Side-chain changes in a minibinder against an actinomycete DUF4259 protein

The binder covered a mostly helical patch on a DUF4259 domain-containing protein from Actinomycetes, where a cluster of acidic side chains lay beside a hydrophobic surface of leucine, tryptophan and valine.

Target sequence: MGSWGTGPFDNDDAMDFFGELELADPDKAMTRVRDVLVATVERPGCLEVSEANVAVAAAALVAAGRSRFARSGSQVVDEWLSTHRPHASQDDQELAIRALDRVCGTDSEWLELWQTAGKEQDVRACVENLKRVLSS

Starting minibinder, 74 residues: SIKLNLGGPSRGDILLIIRVLRAAGLTQEQRQEVYKAHAEGDYDRMAELFQKYEKKPSEASRDMLAAIKRAAAQ

The binder's first helix supplied most of the starting interface. Arg11 rested on the target's Leu113 and Trp114, Ile14 on Leu113 and Thr116, Leu15 on Val49 and Glu109, and Ile18 on Glu112 and Leu113. Binder Arg19 formed a salt bridge with Glu109, while Arg22 paired with Asp107 and Glu112 and touched Cys46. From the second helix, Arg31 and Tyr35 also reached target Glu112. All structures and effects on binding were computed with a model, and none was measured.

Trial 1. Arg19Lys and Arg22Gln, made in the starting design, were predicted to destabilize the complex. The arginines had formed salt bridges with target Asp107, Glu109 and Glu112, and the variant could not be placed reliably. Lysine keeps the charge but offers fewer hydrogen bonds, and glutamine is neutral, so both may have been poorer partners for the acidic cluster.

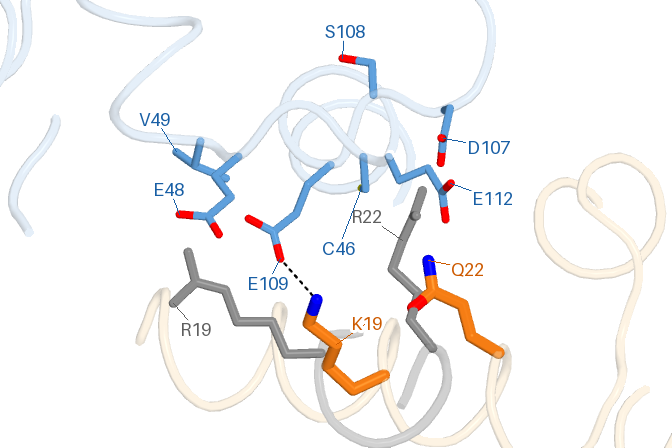
Arg19Lys and Arg22Gln, with old side chains in gray, new ones in orange, and target residues including Asp107, Glu109 and Glu112 in blue. These views use one predicted model apiece and draw its polar contacts as dashes; the discussion ignores those that don't recur across predictions.

Trial 2. With Arg11Ala and Leu15Gln, the modelled interface deteriorated. The original side chains had covered target Leu113, Trp114, Val49 and Glu109, whereas their replacements gave no dependable arrangement. Shortening one and making the other polar probably removed hydrophobic packing.

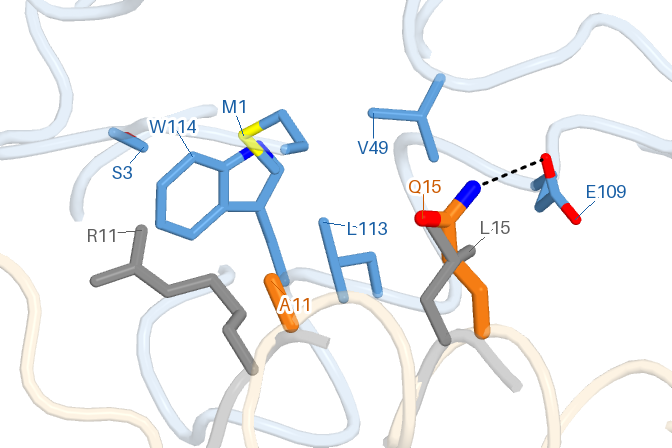
Arg11Ala and Leu15Gln with target Val49, Glu109, Leu113 and Trp114.

Trial 3. The pair Ile18Gly and Arg22Trp was disfavored by the calculation, which left the binder's position uncertain. Glycine has no side chain to fill the place of isoleucine against target Glu112 and Leu113, and tryptophan cannot form the salt bridges to Asp107 and Glu112. Either loss could have been responsible.

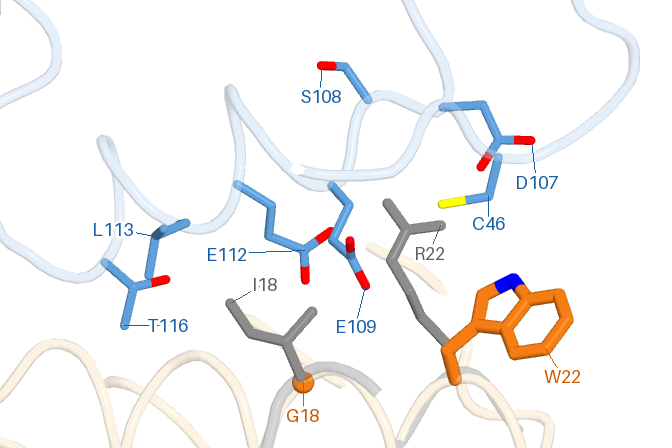
Ile18Gly and Arg22Trp, superimposed on the earlier design's pose, with target Asp107, Glu112 and Leu113.

Trial 4. Leu15Phe together with Arg22Ala was expected to hurt. No trustworthy complex emerged, so the fit of phenylalanine at leucine's site on target Val49 and Glu109 remained unknown. Alanine could not have kept the salt bridges of binder Arg22, which offered one plausible explanation.

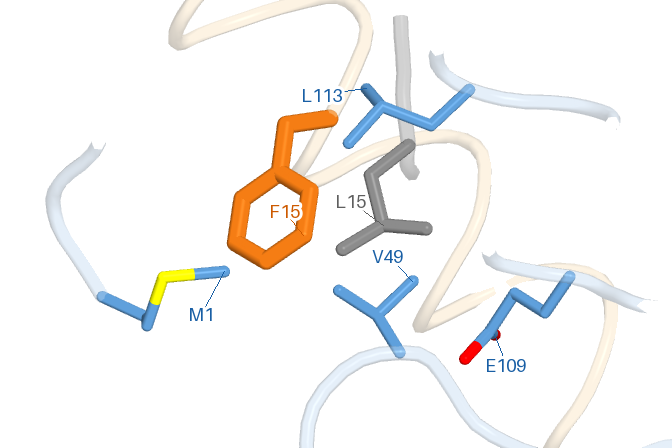
Leu15Phe with target Met1, Val49, Glu109 and Leu113.

Trial 5. Combining Arg19Glu with Arg31Lys was predicted to diminish binding. These arginines had paired with target Glu109 and Glu112, respectively, and the new contacts could not be assigned with confidence. A glutamate facing Glu109 would probably turn attraction into repulsion, although the lysine may also have contributed.

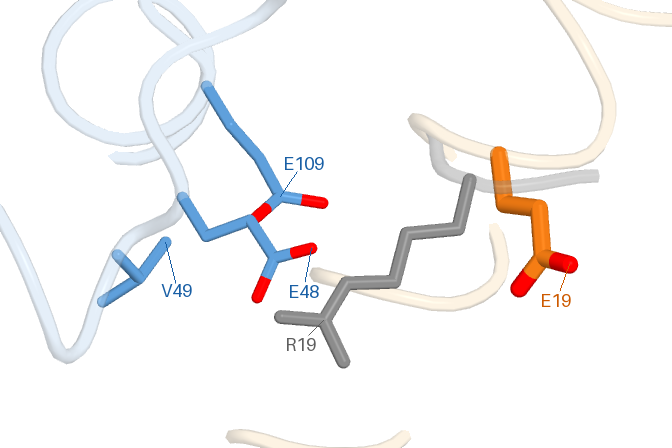
Arg19Glu with target Glu48, Val49 and Glu109.

Trial 6. Arg22Met and Arg31Gln were disfavored relative to the starting design. Both arginines had formed salt bridges to target Glu112, and with neutral side chains in their place the model found no convincing binding mode. Long, flexible side chains apparently did not make up for the missing charges.

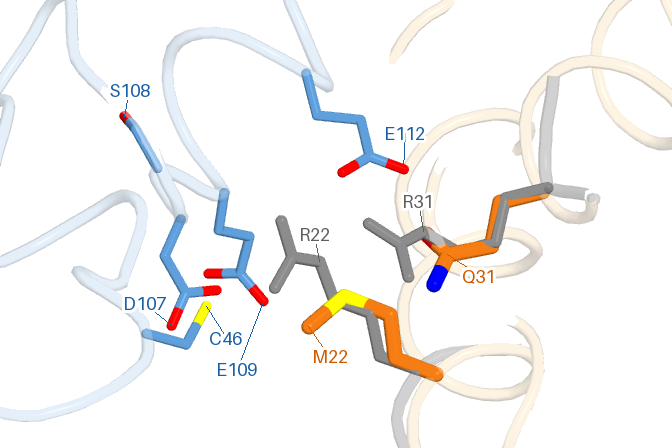
Arg22Met and Arg31Gln, overlaid on the earlier design's pose, with target Cys46, Asp107 and Glu112.

Trial 7. Leu15Phe, this time with Arg19Leu, was predicted to destabilize the complex. Both original residues had lain against target Glu109, and the variant's placement was too doubtful to interpret. Leucine could not preserve the salt bridge to that glutamate, but phenylalanine was never tried alone, so its share stayed unclear.

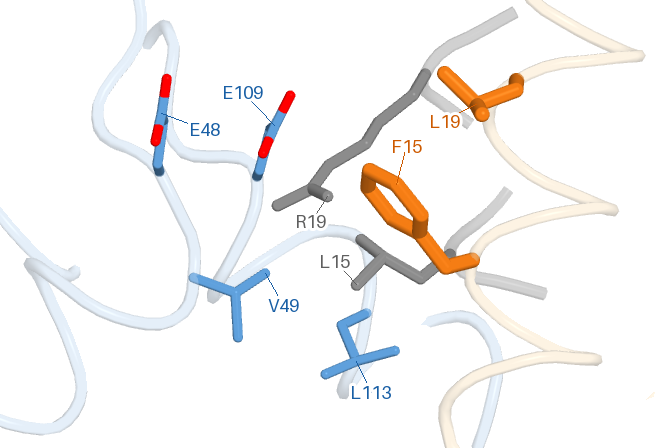
Leu15Phe and Arg19Leu with target Glu48, Val49, Glu109 and Leu113.

Trial 8. With Arg11Pro and Tyr35His, the modelled interface improved greatly, and this variant became the best design so far. Pro11 kept the contact with target Trp114 but gave up Leu113. His35 retained tyrosine's hydrogen bond to target Glu112 and its contact with Thr116, while no longer packing against Glu112. Binder Arg31 now leaned on that glutamate, and Arg22 left target Cys46. Proline is often tolerated near the start of a helix and may have suited the hydrophobic surface better than a charged arginine. Still, the contacts did not account for so large a gain, and neither change could be credited alone.

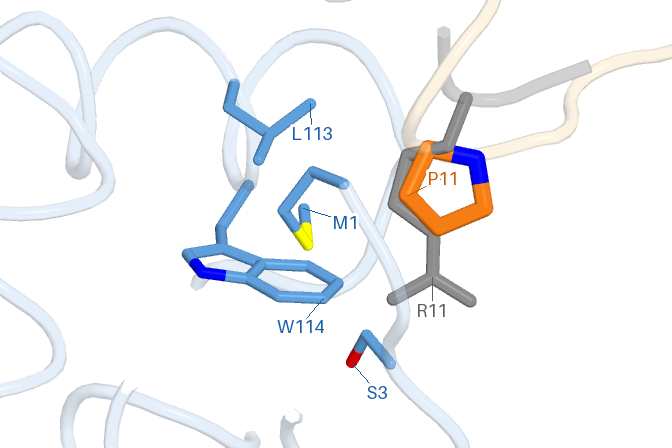
Arg11Pro with target Met1, Ser3, Leu113 and Trp114.

Trial 9. Added to that design, Ile18Pro and Arg19Ile were predicted to diminish binding sharply. The old residues had provided packing on target Glu112 and Leu113 and a salt bridge to Glu109, and no reliable complex was obtained without them. A proline this far into a helix interrupts backbone hydrogen bonding, so distortion may have compounded the loss of charge.

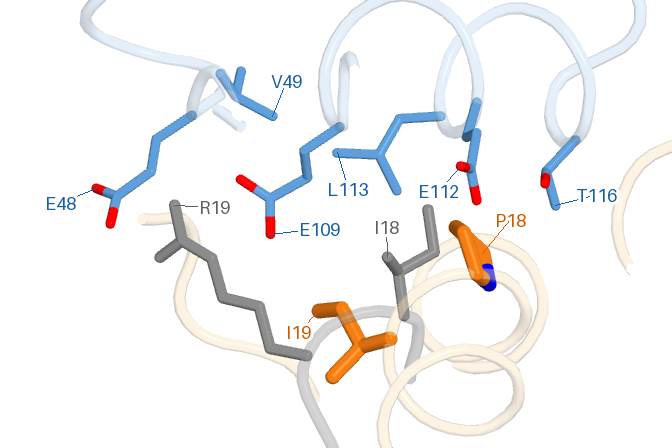
Ile18Pro and Arg19Ile with target Glu109, Glu112 and Leu113.

Trial 10. Pro11Ala with Ile18Leu was expected to hurt. Ala11 lost target Trp114 and only grazed Met1 and Leu113, while Leu18 held on to Glu112 but not Leu113. Target Glu112 also lost its hydrogen bond from binder His35 and its packing with Arg31. Both replacements were nonpolar, which suggested that size and shape mattered as well as hydrophobicity.

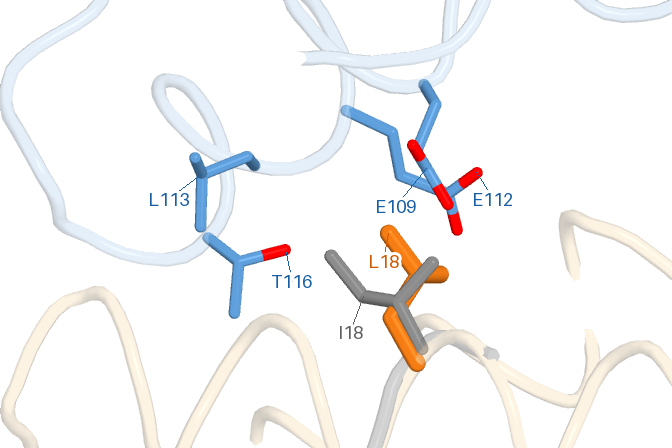
Ile18Leu with target Glu109, Glu112, Leu113 and Thr116.

Trial 11. Ile18His and His35Gln were strongly disfavored by the calculation. His18 hydrogen-bonded to target Glu109 and Glu112 but left Leu113, and Gln35 touched Thr116 without bonding to Glu112. Binder Arg22 lost its salt bridge to Glu112 and Pro11 came away from Trp114. New contacts, including a hydrogen bond from binder Gln32 to target Thr116, seemingly did not compensate for the lost packing and charge pairing.

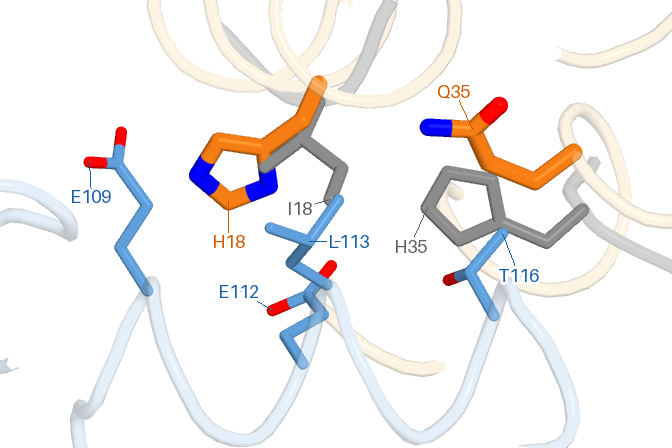
Ile18His and His35Gln with target Glu109, Glu112, Leu113 and Thr116.

Trial 12. When Ile18His was paired with Arg31Lys, the modelled interface deteriorated markedly. Locally little was lost: His18 lay against target Glu112 and Leu113 and hydrogen-bonded to the former, and Lys31 kept the salt bridge to Glu112, though not the packing. Farther away, binder Pro11 lost target Trp114 and Ile14 lost Leu113 and Thr116, while binder Gln28 gained contact with Glu112. The changes may have shifted the first helix away from the hydrophobic surface.

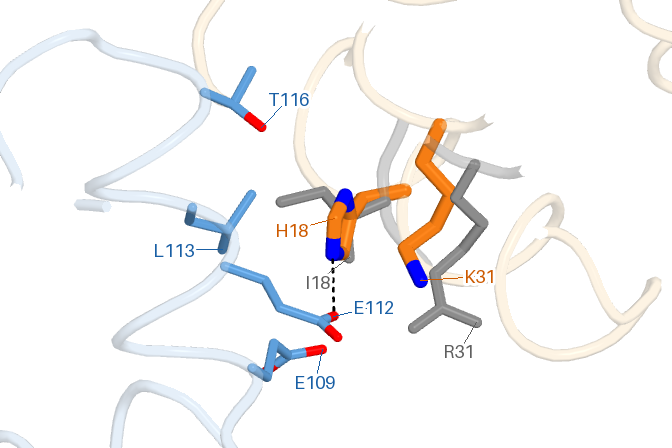
Ile18His and Arg31Lys with target Glu109, Glu112, Leu113 and Thr116.

Trial 13. Gly12Phe and Arg22Tyr were predicted to destabilize the complex severely. Tyr22 rested on target Cys46 but lacked the salt bridges to Asp107 and Glu112, a likely cost. Gly12 had brushed target Met1, whereas Phe12 found no lasting partner. Binder Ile2 reached target Ala117, but Pro11 again lost Trp114.

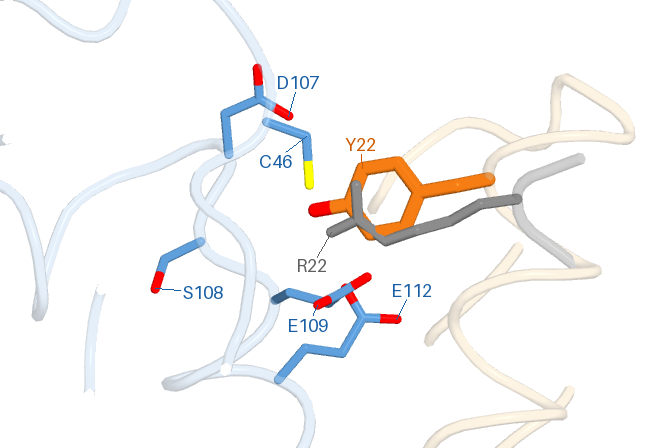
Arg22Tyr with target Cys46, Asp107 and Glu112.

Trial 14. Leu4Phe and Pro11Leu were predicted to boost binding, and both were carried forward. Leu11 covered target Leu113 as well as Trp114, where proline had reached only the tryptophan. Binder position 4, in a loop, made no consistent contact before or after. The broader hydrophobic packing at position 11 was therefore the likelier cause, although the trial did not separate the two.

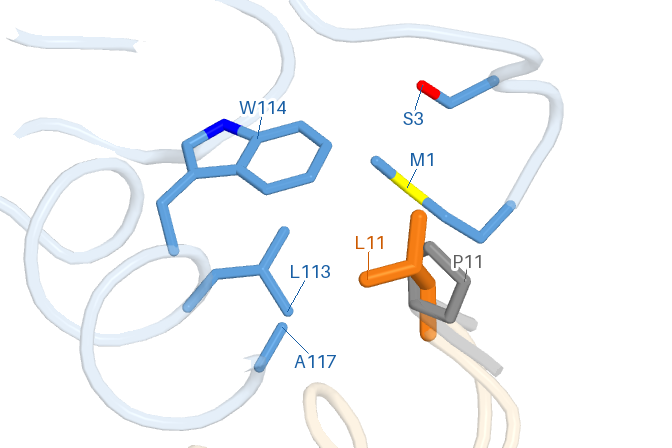
Pro11Leu with target Met1, Leu113, Trp114 and Ala117.

Trial 15. Gly12Pro and Ile17Glu left predicted binding about the same and were not kept. Pro12 only skimmed target Met1, as glycine had, and neither residue at binder position 17 engaged the target steadily. Both sites appeared peripheral to the interface.

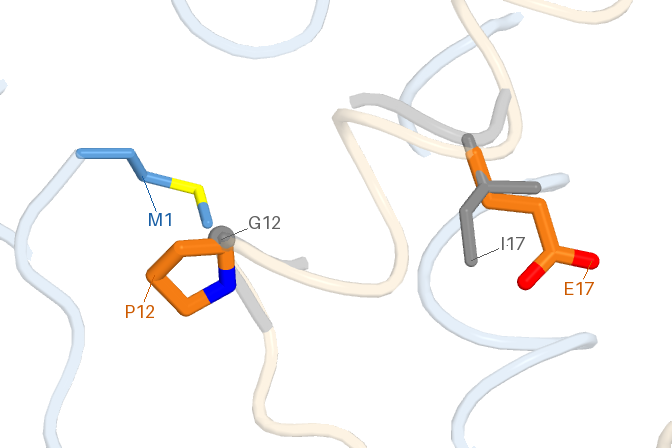
Gly12Pro and Ile17Glu with target Met1.

Trial 16. Gln32Lys with Asp63Glu was favored by the calculation, giving a new best design so far. Gln32 had made a glancing contact with target Gln115, Lys32 had no persistent partner, and binder position 63, in the fourth helix, had none in either form. Direct contacts thus did not explain the gain. Extra positive charge facing an acidic target may have helped at longer range.

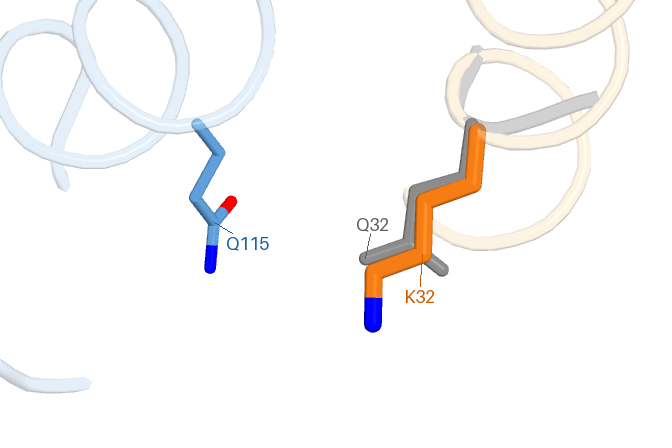
Gln32Lys with target Gln115.

Trial 17. Leu15Tyr and His35Phe were expected to hurt. Tyr15 kept leucine's contacts, added target Met1 and Leu113, and hydrogen-bonded to Glu109 and the backbone of Val49. Binder Arg22 also gained a salt bridge to Glu109. However, Phe35 retained only Thr116, losing both the hydrogen bond and the packing with Glu112, and binder Arg19 and Arg31 no longer packed against their glutamates. The losses around Glu112 may have outweighed the gains, or the bulkier tyrosine may have disturbed its neighbors.

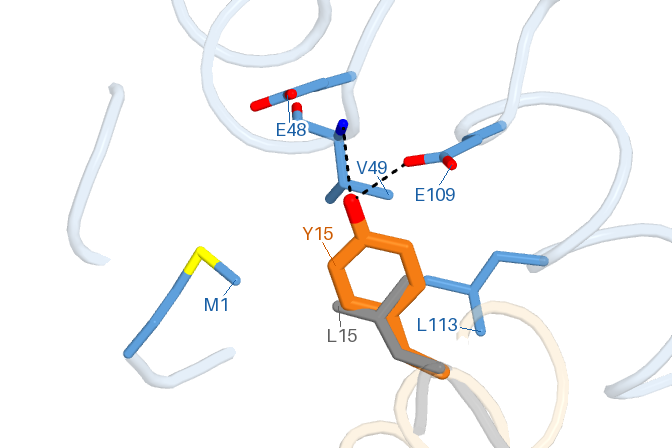
Leu15Tyr with target Met1, Val49, Glu109 and Leu113.

The best design overall came from trial 16 and was strongly favored over the start by the calculation. It differed from the starting sequence by Leu4Phe, Arg11Leu, Gln32Lys, Tyr35His and Asp63Glu, and its interface was modelled with confidence.

Final sequence: SIKFNLGGPSLGDILLIIRVLRAAGLTQEQRKEVHKAHAEGDYDRMAELFQKYEKKPSEASREMLAAIKRAAAQ

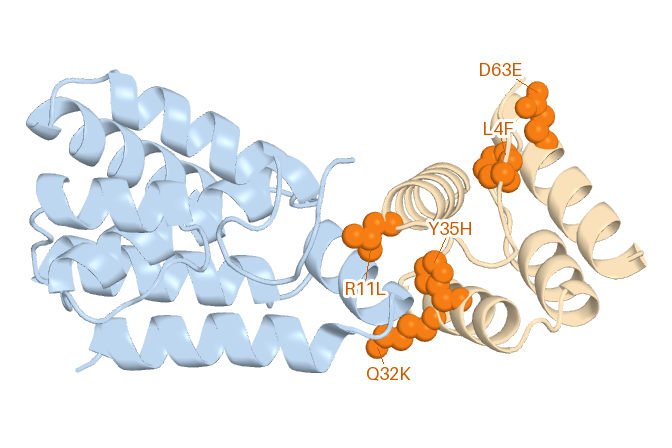
The whole final complex, with the target in pale blue, the binder in pale orange, and side chains that differ from the start as orange spheres.

The predictions favored a binder that covered the hydrophobic surface with aliphatic side chains from its first helix. Leu11 lay on target Met1, Leu113 and Trp114, Ile14 on Leu113, Thr116 and Ala117, Leu15 on Val49 and Glu109, and Ile18 on Glu112 and Leu113. For the acidic cluster, they favored arginines at binder positions 19, 22 and 31, along with a hydrogen-bonding histidine at 35. Target Glu112 was the hub, engaged by Ile18, Arg22, Arg31 and His35.

Because the changes came in pairs, preferences at single positions remained inferences. On that basis, the predictions argued against replacing those arginines, even with lysine, against shrinking position 11 to alanine, and against exchanging Leu15 or Ile18 for polar, aromatic or helix-disrupting residues. Variants that added hydrogen bonds were still disfavored when they gave up packing on target Leu113 and Trp114 or disturbed the side chains around Glu112.